# A minibinder against the lasso peptide biosynthesis B2 protein

The surface that the binder covered was mostly a set of strands, with helices alongside. It offered hydrophobic side chains, among them an accessible phenylalanine, bordered by lysines and arginines. This surface belonged to our target, the lasso peptide biosynthesis B2 protein from Sphingomonadales.

Target sequence: MHVSRITILQYILMVPLTEIGIRVWGLKMTWRMLNAIALPASRQLEAAETEVKSHLSGLKRARRIMPIKGKCLARSLVFWWQLERRGLHATLNIGVRKKKMFRAHAWLEYEGLVLNADQQVREKYKSIAEFHQPKDMT

Starting binder, 63 residues with three helices: SEESKEKLLKFLEEFGDFDKFVEALQKIFKLEEEGNVDKLTPKQKELKDAYDDFVRNNPAFQQ

Co-folded model of the target and the binder:
Amino acid sequence: MHVSRITILQYILMVPLTEIGIRVWGLKMTWRMLNAIALPASRQLEAAETEVKSHLSGLKRARRIMPIKGKCLARSLVFWWQLERRGLHATLNIGVRKKKMFRAHAWLEYEGLVLNADQQVREKYKSIAEFHQPKDMT
Amino acid sequence: SEESKEKLLKFLEEFGDFDKFVEALQKIFKLEEEGNVDKLTPKQKELKDAYDDFVRNNPAFQQ
């Protein structure tokens, strides 16, 4: 179960850039700019779920070494961007909760599997947006 | 219930940042705790109304 070294490098570079973009231009403009970038992607021959899990592992590895770590939204956007470029259709979720403090969180789900969050995220957060396709964010 | 989610999402998009969105709601909650709901700006009242509508229409989101 492998993602290419180029893919890991893409996560290391794109997550910090996306974090900066969200802070400077906001969510929608940053997403439009991500979709305008055509970066090389390796062709995968693995089963779709296996490929999705390999990308999750690659993102986790990239996070350990990247100089500027993105927040959950930036990481989720880059993760979603990488999967969508390969025809792997995950759902981007934005949710909120209020216990002691009001919180917002973003995560991906693929065919019922929570990817980059605790599996209990659905119990802790109420979804306010579910983007099933890139165009849903316009 | 989708309409209430969409209203709240539009505020999130308008802020462009989770931190700003959370901060705006936390300021409103603080004013409510202090008994100062009459001091909300019109924009804060719109956000409060959108949040309250979301809570009413989403029973799993209980406080």
């Amino acid at each position: 179960m492998h993602v290419s070294r180029i893919t890991i490098l893409q996560y290391i570079l794109m997550v910090p850039l996306t974090e900066i973009g969200i802070r400077v231009w906001g969510l929608k403009m940053t997403w439009r700019m991500l979709n305008a970038i055509a970066l090389p992607a390796s062709r995968q021959l693995e089963a779709a779920e296996t490929e999705v899990k390999s990308h999750l592992s690659g993102l986790k590895r990239a996070r350990r070494i990247m100089p500027i770590k993105g927040k959950c939204l930036a990481r989720s956007l880059v993760f979603w961007w990488q999967l969508e470029r390969r025809g792997l259709h995950a759902t981007l979720n934005i949710g909120v909760r209020k216990k002691k403090m009001f919180r917002a969180h973003a995560w991906l789900e693929y065919e019922g599997l929570v990817l980059n969050a605790d599996q209990q995220v659905r119990e802790k957060y109420k979804s306010i947006a579910e983007f099933h396709q890139p165009k849903d964010m316009t | 219930s989708e309409e209430s989610k969409e209203k709240l999402l539009k505020f999130l998009e308008e802020f462009g940042d989770f931190d700003k969105f959370v901060e705006a709601l936390q300021k409103i909650f603080k004013l409510e705790e202090e008994g100062n709901v009459d001091k909300l700006t019109p924009k804060q009242k719109e956000l409060k109304d959108a949040y309250d509508d979301f809570v009413r229409n989403n029973p799993a989101f209980q406080q």

Every structure here was predicted, and every binding outcome was computed from those structures rather than measured.

At the start, binder F18 sat among target C72, L73, I94, A104, H105 and A106, while the binder's second and third helices gathered around target F102. Each trial changed the best design so far and was compared with it.

## The loop after the first helix

In trial 1, the predicted effect of D17→P/E46→K on binding was strongly positive. Binder D17 had no stable partner, whereas proline rested against target I22 and R23, and binder D19 gained a salt bridge to that arginine. Proline may have stiffened the loop while supplying a small nonpolar surface. Position 46, in the binder's third helix, made no lasting contact either way, though neither replacement was tested alone. Both were carried forward.

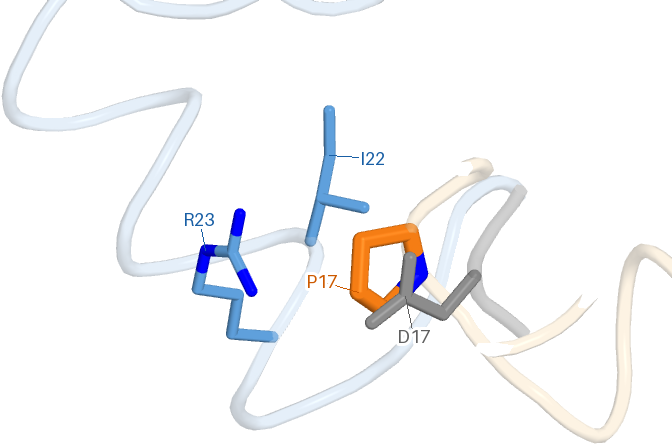
D17→P beside target I22 and R23, with the old side chain in gray, the new one in orange and target residues in blue. Each close-up shows one of several predicted models, with close polar atoms joined by dashes; the text follows the consensus of the predictions, so the two can differ.

Looking at G16→N in trial 2, the computed binding verdict was unfavorable. This loop glycine had only grazed target I22, G26 and L73, while asparagine made a hydrogen bond to the backbone of target R23. The added contact did not explain the loss; perhaps the turn needed a backbone shape that glycine adopts more easily. G16 stayed.

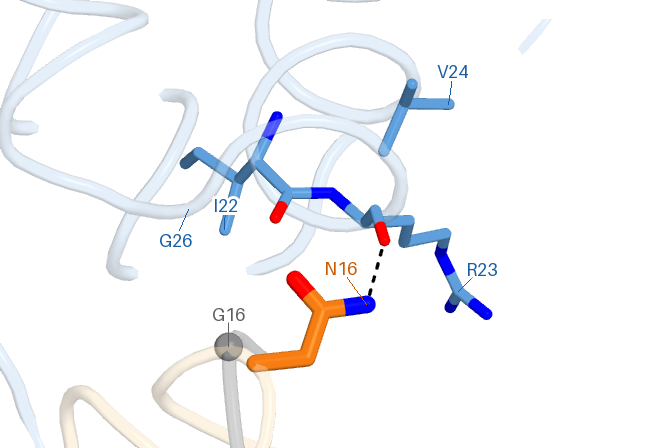
G16→N with target I22, R23, V24 and G26.

## The hydrophobic face and its rim

After L12→Q/F54→W in trial 3, the predicted affinity for the target was far lower, and the binder could not be placed reliably. L12, in its first helix, had lightly touched target I94 and I128, and F54, in its third, had lain against target V96, K126 and I128. Either added polarity or an oversized ring could have disturbed this hydrophobic face. Neither was kept.

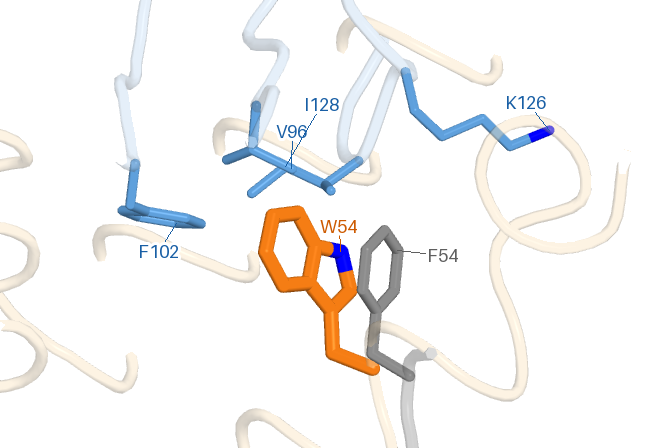
F54→W laid onto the earlier design's pose, with target V96, F102, K126 and I128.

In trial 4, the modelled effect of L12→F/F61→W on binding was strongly negative. Binder F12 gained contact with target L73 and I94. In the binder's tail, however, F61 had nestled against target V96, R97, K98 and K126, and tryptophan traded these for target E123. That loss may have outweighed the gain, and the pair was dropped.

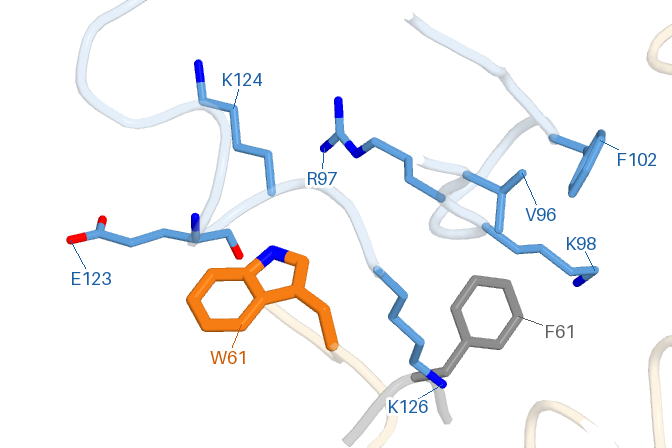
F61→W with target V96, R97, K98, E123 and K126.

For E13→Q/F18→H in trial 5, the predicted binding verdict was neutral. Glutamine gave up the first helix's salt bridge to target K28 but still brushed that lysine. Histidine, on the second helix, kept target C72, L73 and A104, added K71, and lost I94, H105 and A106. Another flat ring thus seemed tolerable here, but the best design so far stood.

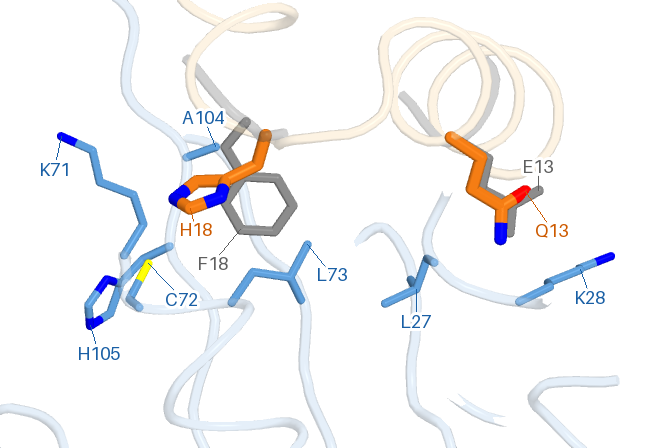
E13→Q/F18→H with target K28, K71, C72, L73 and A104.

After E13→A in trial 6, the expected affinity was lower. Binder E13 had both leaned on target K28 and paired with its charge, and alanine did neither. Since glutamine had been tolerated in the previous pair, reaching the lysine with a long polar side chain may have mattered more than charge itself. E13 was retained.

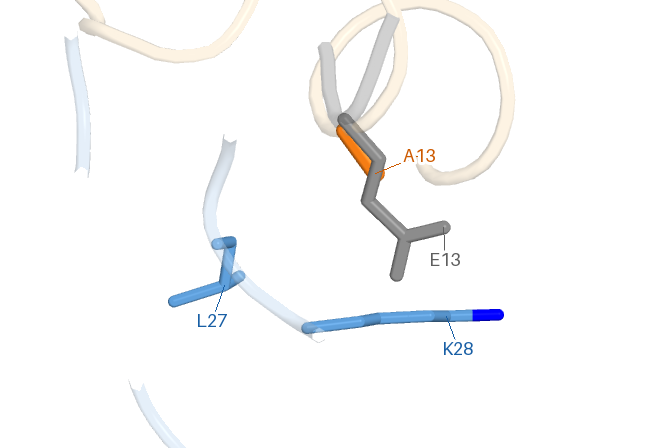
E13→A beside target L27 and K28.

In trial 7, the computed effect of L9→F/Q63→W on binding was neutral. On the first helix, phenylalanine kept leucine's contacts with target I128 and A129 and added L27 and F131. At the binder's end, where glutamine had skimmed target K98 and K99, tryptophan covered V96, R97, K98 and K126. Meanwhile binder N58 lost target K126 and binder F61 lost target V96, so gains and losses may have cancelled. Neither replacement was adopted.

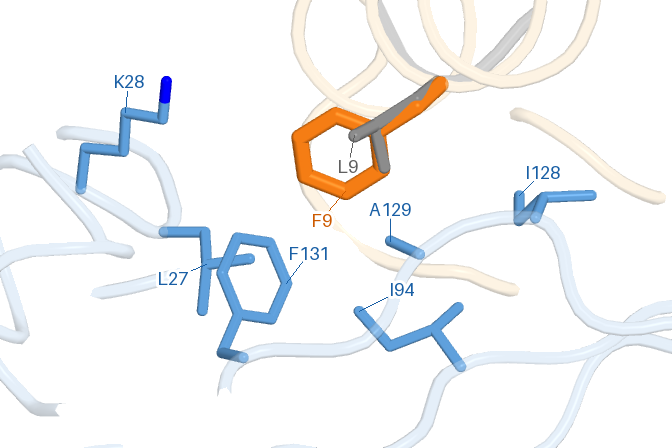
L9→F with target L27, I128, A129 and F131.

Looking at L9→E/L25→E in trial 8, the predicted verdict was strongly unfavorable, and no dependable complex emerged. Binder L9 had covered target I128 and A129, and binder L25, in the second helix, had met target F102. Charged groups are costly to shield from water and probably suited these nonpolar partners poorly, although the blame could not be divided. Both leucines stayed.

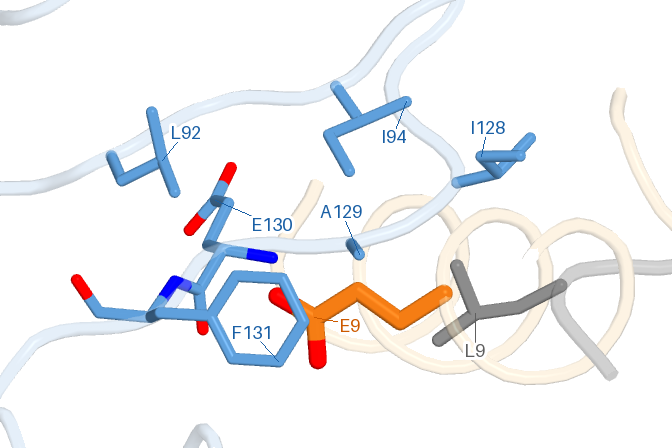
L9→E laid onto the earlier design's pose, with target I94, I128, A129 and F131.

## The second helix and the tail

After F18→V/Q26→E in trial 9, the modelled affinity was far lower. Valine reached only target L73 and A104 within the site that phenylalanine had filled. Binder Q26 had scarcely met target M101 and F102, whereas glutamate settled against both and hydrogen bonded to the F102 backbone. The missing ring was the likelier cause, though it was not isolated, and the pair was discarded.

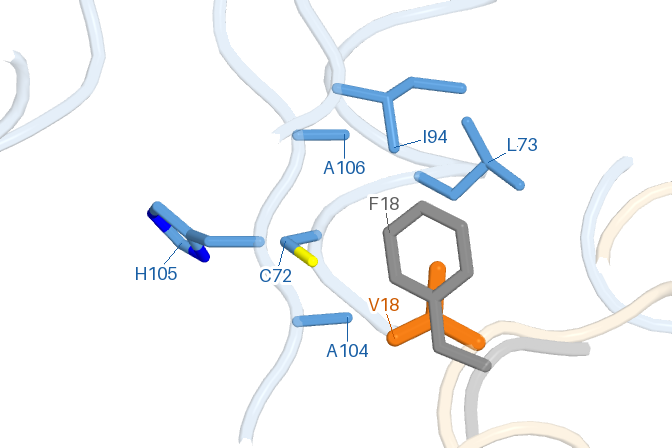
F18→V with target C72, L73, I94, A104, H105 and A106.

In trial 10, the predicted effect of L25→Q/Q62→E on binding was positive. Glutamine lay against target F102 as leucine had, so an uncharged polar side chain could apparently serve here. In the binder's tail, Q62 had lacked a partner, and glutamate just reached target K98, perhaps drawn by its positive charge. These modest changes did not reveal which replacement helped. Both joined the best design so far.

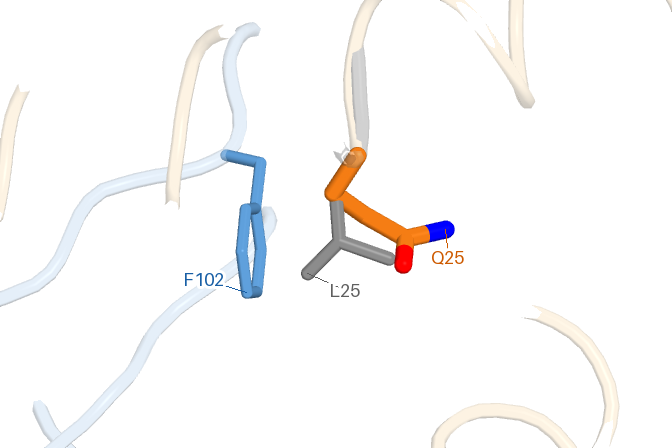
L25→Q beside target F102.

## The first helix and the target's strands

For K5→R/Y51→E in trial 11, the computed binding verdict was strongly unfavorable, with no trustworthy placement of the binder. Binder K5 had rested on target I128, close to the like charge of target K126, and binder Y51 had met target F102 from the third helix. Arginine preserved the charge, so exchanging an aromatic ring for a carboxylate seemed the more disruptive change. Neither was kept.

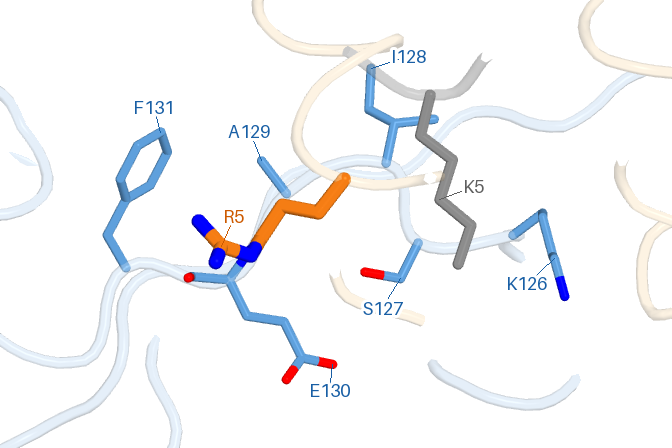
K5→R laid onto the earlier design's pose, with target K126, S127, I128 and A129.

After K5→E/D38→G in trial 12, the predicted affinity was far lower. One might expect glutamate to attract target K126, but it found no stable partner, and the contact with target I128 vanished. The binder shifted: its F29 left target F102, and its N58 and F61 left target K126. Binder position 38 made no lasting contact before or after, though glycine could have loosened that loop. The pair was set aside.

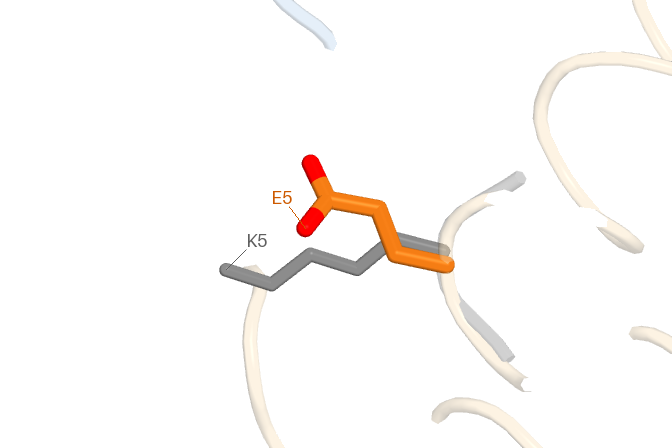
K5→E with the old binder laid onto the new pose and no target residue near enough to draw.

## Around target F102

In trial 13, the modelled effect of L9→F/Q26→W on binding was strongly negative, leaving the binder's position uncertain. Binder L9 had lain on target I128 and A129, and binder Q26 had grazed target M101 and F102. Because L9→F had been tolerated in an earlier pairing, suspicion fell on the bulk of tryptophan. Neither replacement went forward.

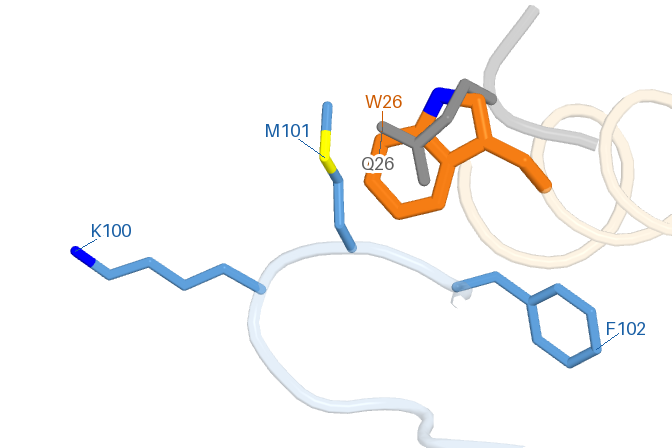
Q26→W with target K100, M101 and F102.

Looking at F18→L/F21→W in trial 14, the predicted verdict was strongly unfavorable. Leucine retained much of binder F18's site but lost target C72 and A106. Further along the second helix, tryptophan added target V96 to phenylalanine's contact with target F102, while binder F29 lost its hold on F102. A poorly filled site, crowding by the larger ring, or both could have been responsible. Both phenylalanines stayed.

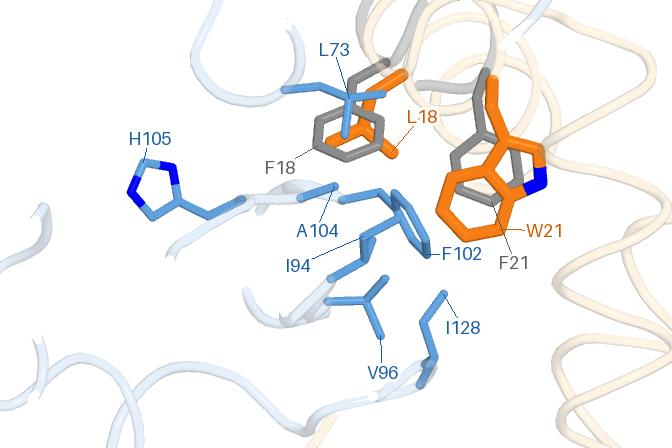
F18→L/F21→W with target L73, I94, V96, F102, A104 and H105.

After Q26→N in trial 15, the computed affinity was higher. Where glutamine had only skimmed target M101 and F102, asparagine sat against both and hydrogen bonded to the F102 backbone. Binder V22 also gained target A104. Being one carbon shorter probably positioned the amide better. Glutamate had made such a bond too, but F18→V may have masked any benefit. N26 was carried forward.

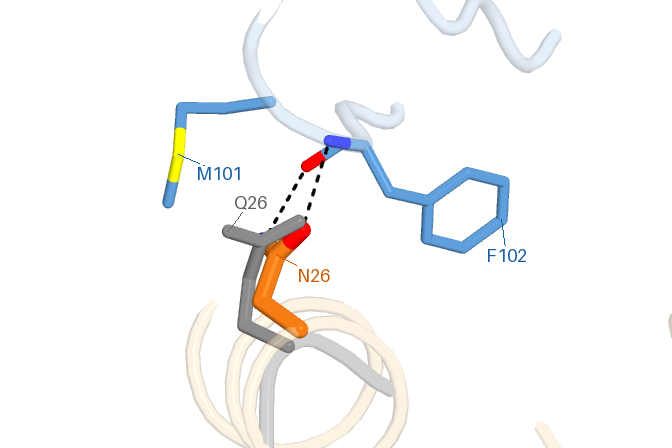
Q26→N beside target M101 and F102.

In trial 16, the predicted effect of F21→M/F61→L on binding was strongly negative, and no reliable bound arrangement was found. Binder F21 had touched target F102, and binder F61 had spanned target V96, R97, K98, F102 and K126. Both replacements were hydrophobic, suggesting that ring shape or size mattered in at least one place. The pair was dropped.

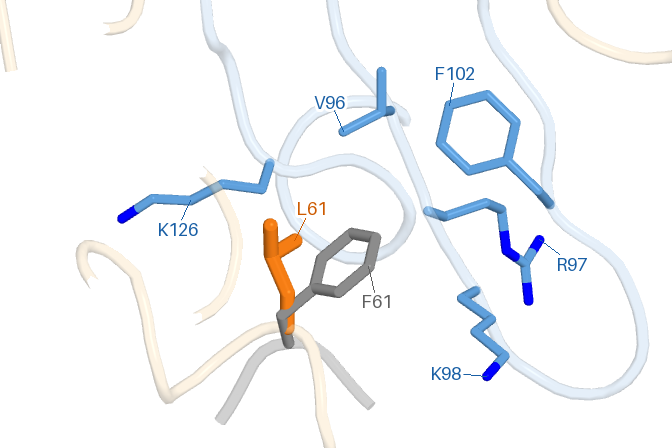
F61→L with target V96, R97, K98, F102 and K126.

## The whole interface

The best design overall carried D17→P/L25→Q/Q26→N/E46→K/Q62→E. It was predicted to bind far better than the start, with a confidently modelled interface.

Final sequence: SEESKEKLLKFLEEFGPFDKFVEAQNKIFKLEEEGNVDKLTPKQKKLKDAYDDFVRNNPAFEQ

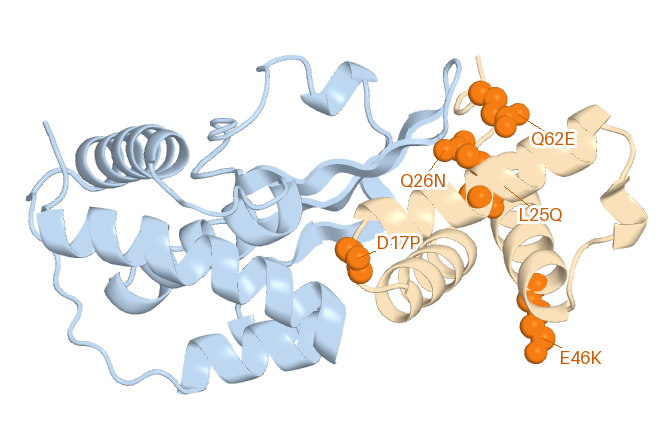
The final complex, with the target in pale blue, the binder in pale orange and side chains that differ from the start as orange spheres.

So what did this target want? The predictions favored aromatic rings at the heart of the binder's interface: F18 in the site around target L73 and A104, F21, F29 and Y51 around target F102, and F54 and F61 over target V96 and K126. They also favored a hydrophobic side chain at binder position 9, against target I128 and A129.

At the rim, single replacements supported glycine at binder position 16, a long polar side chain at 13 reaching target K28, and asparagine at 26 bonding to the target backbone. Paired replacements, which were less conclusive, supported proline at 17, glutamine at 25, glutamate at 62 beside target K98, and keeping lysine at 5.

The predictions disfavored designs with an aliphatic residue at binder position 18, a negative charge at 5, 9, 25 or 51, or tryptophan at 21, 26, 54 or 61, although each came with a second change. Overall, they favored rings of the existing size at the center, with polar groups matched to the target's backbone and positive charges around the edge.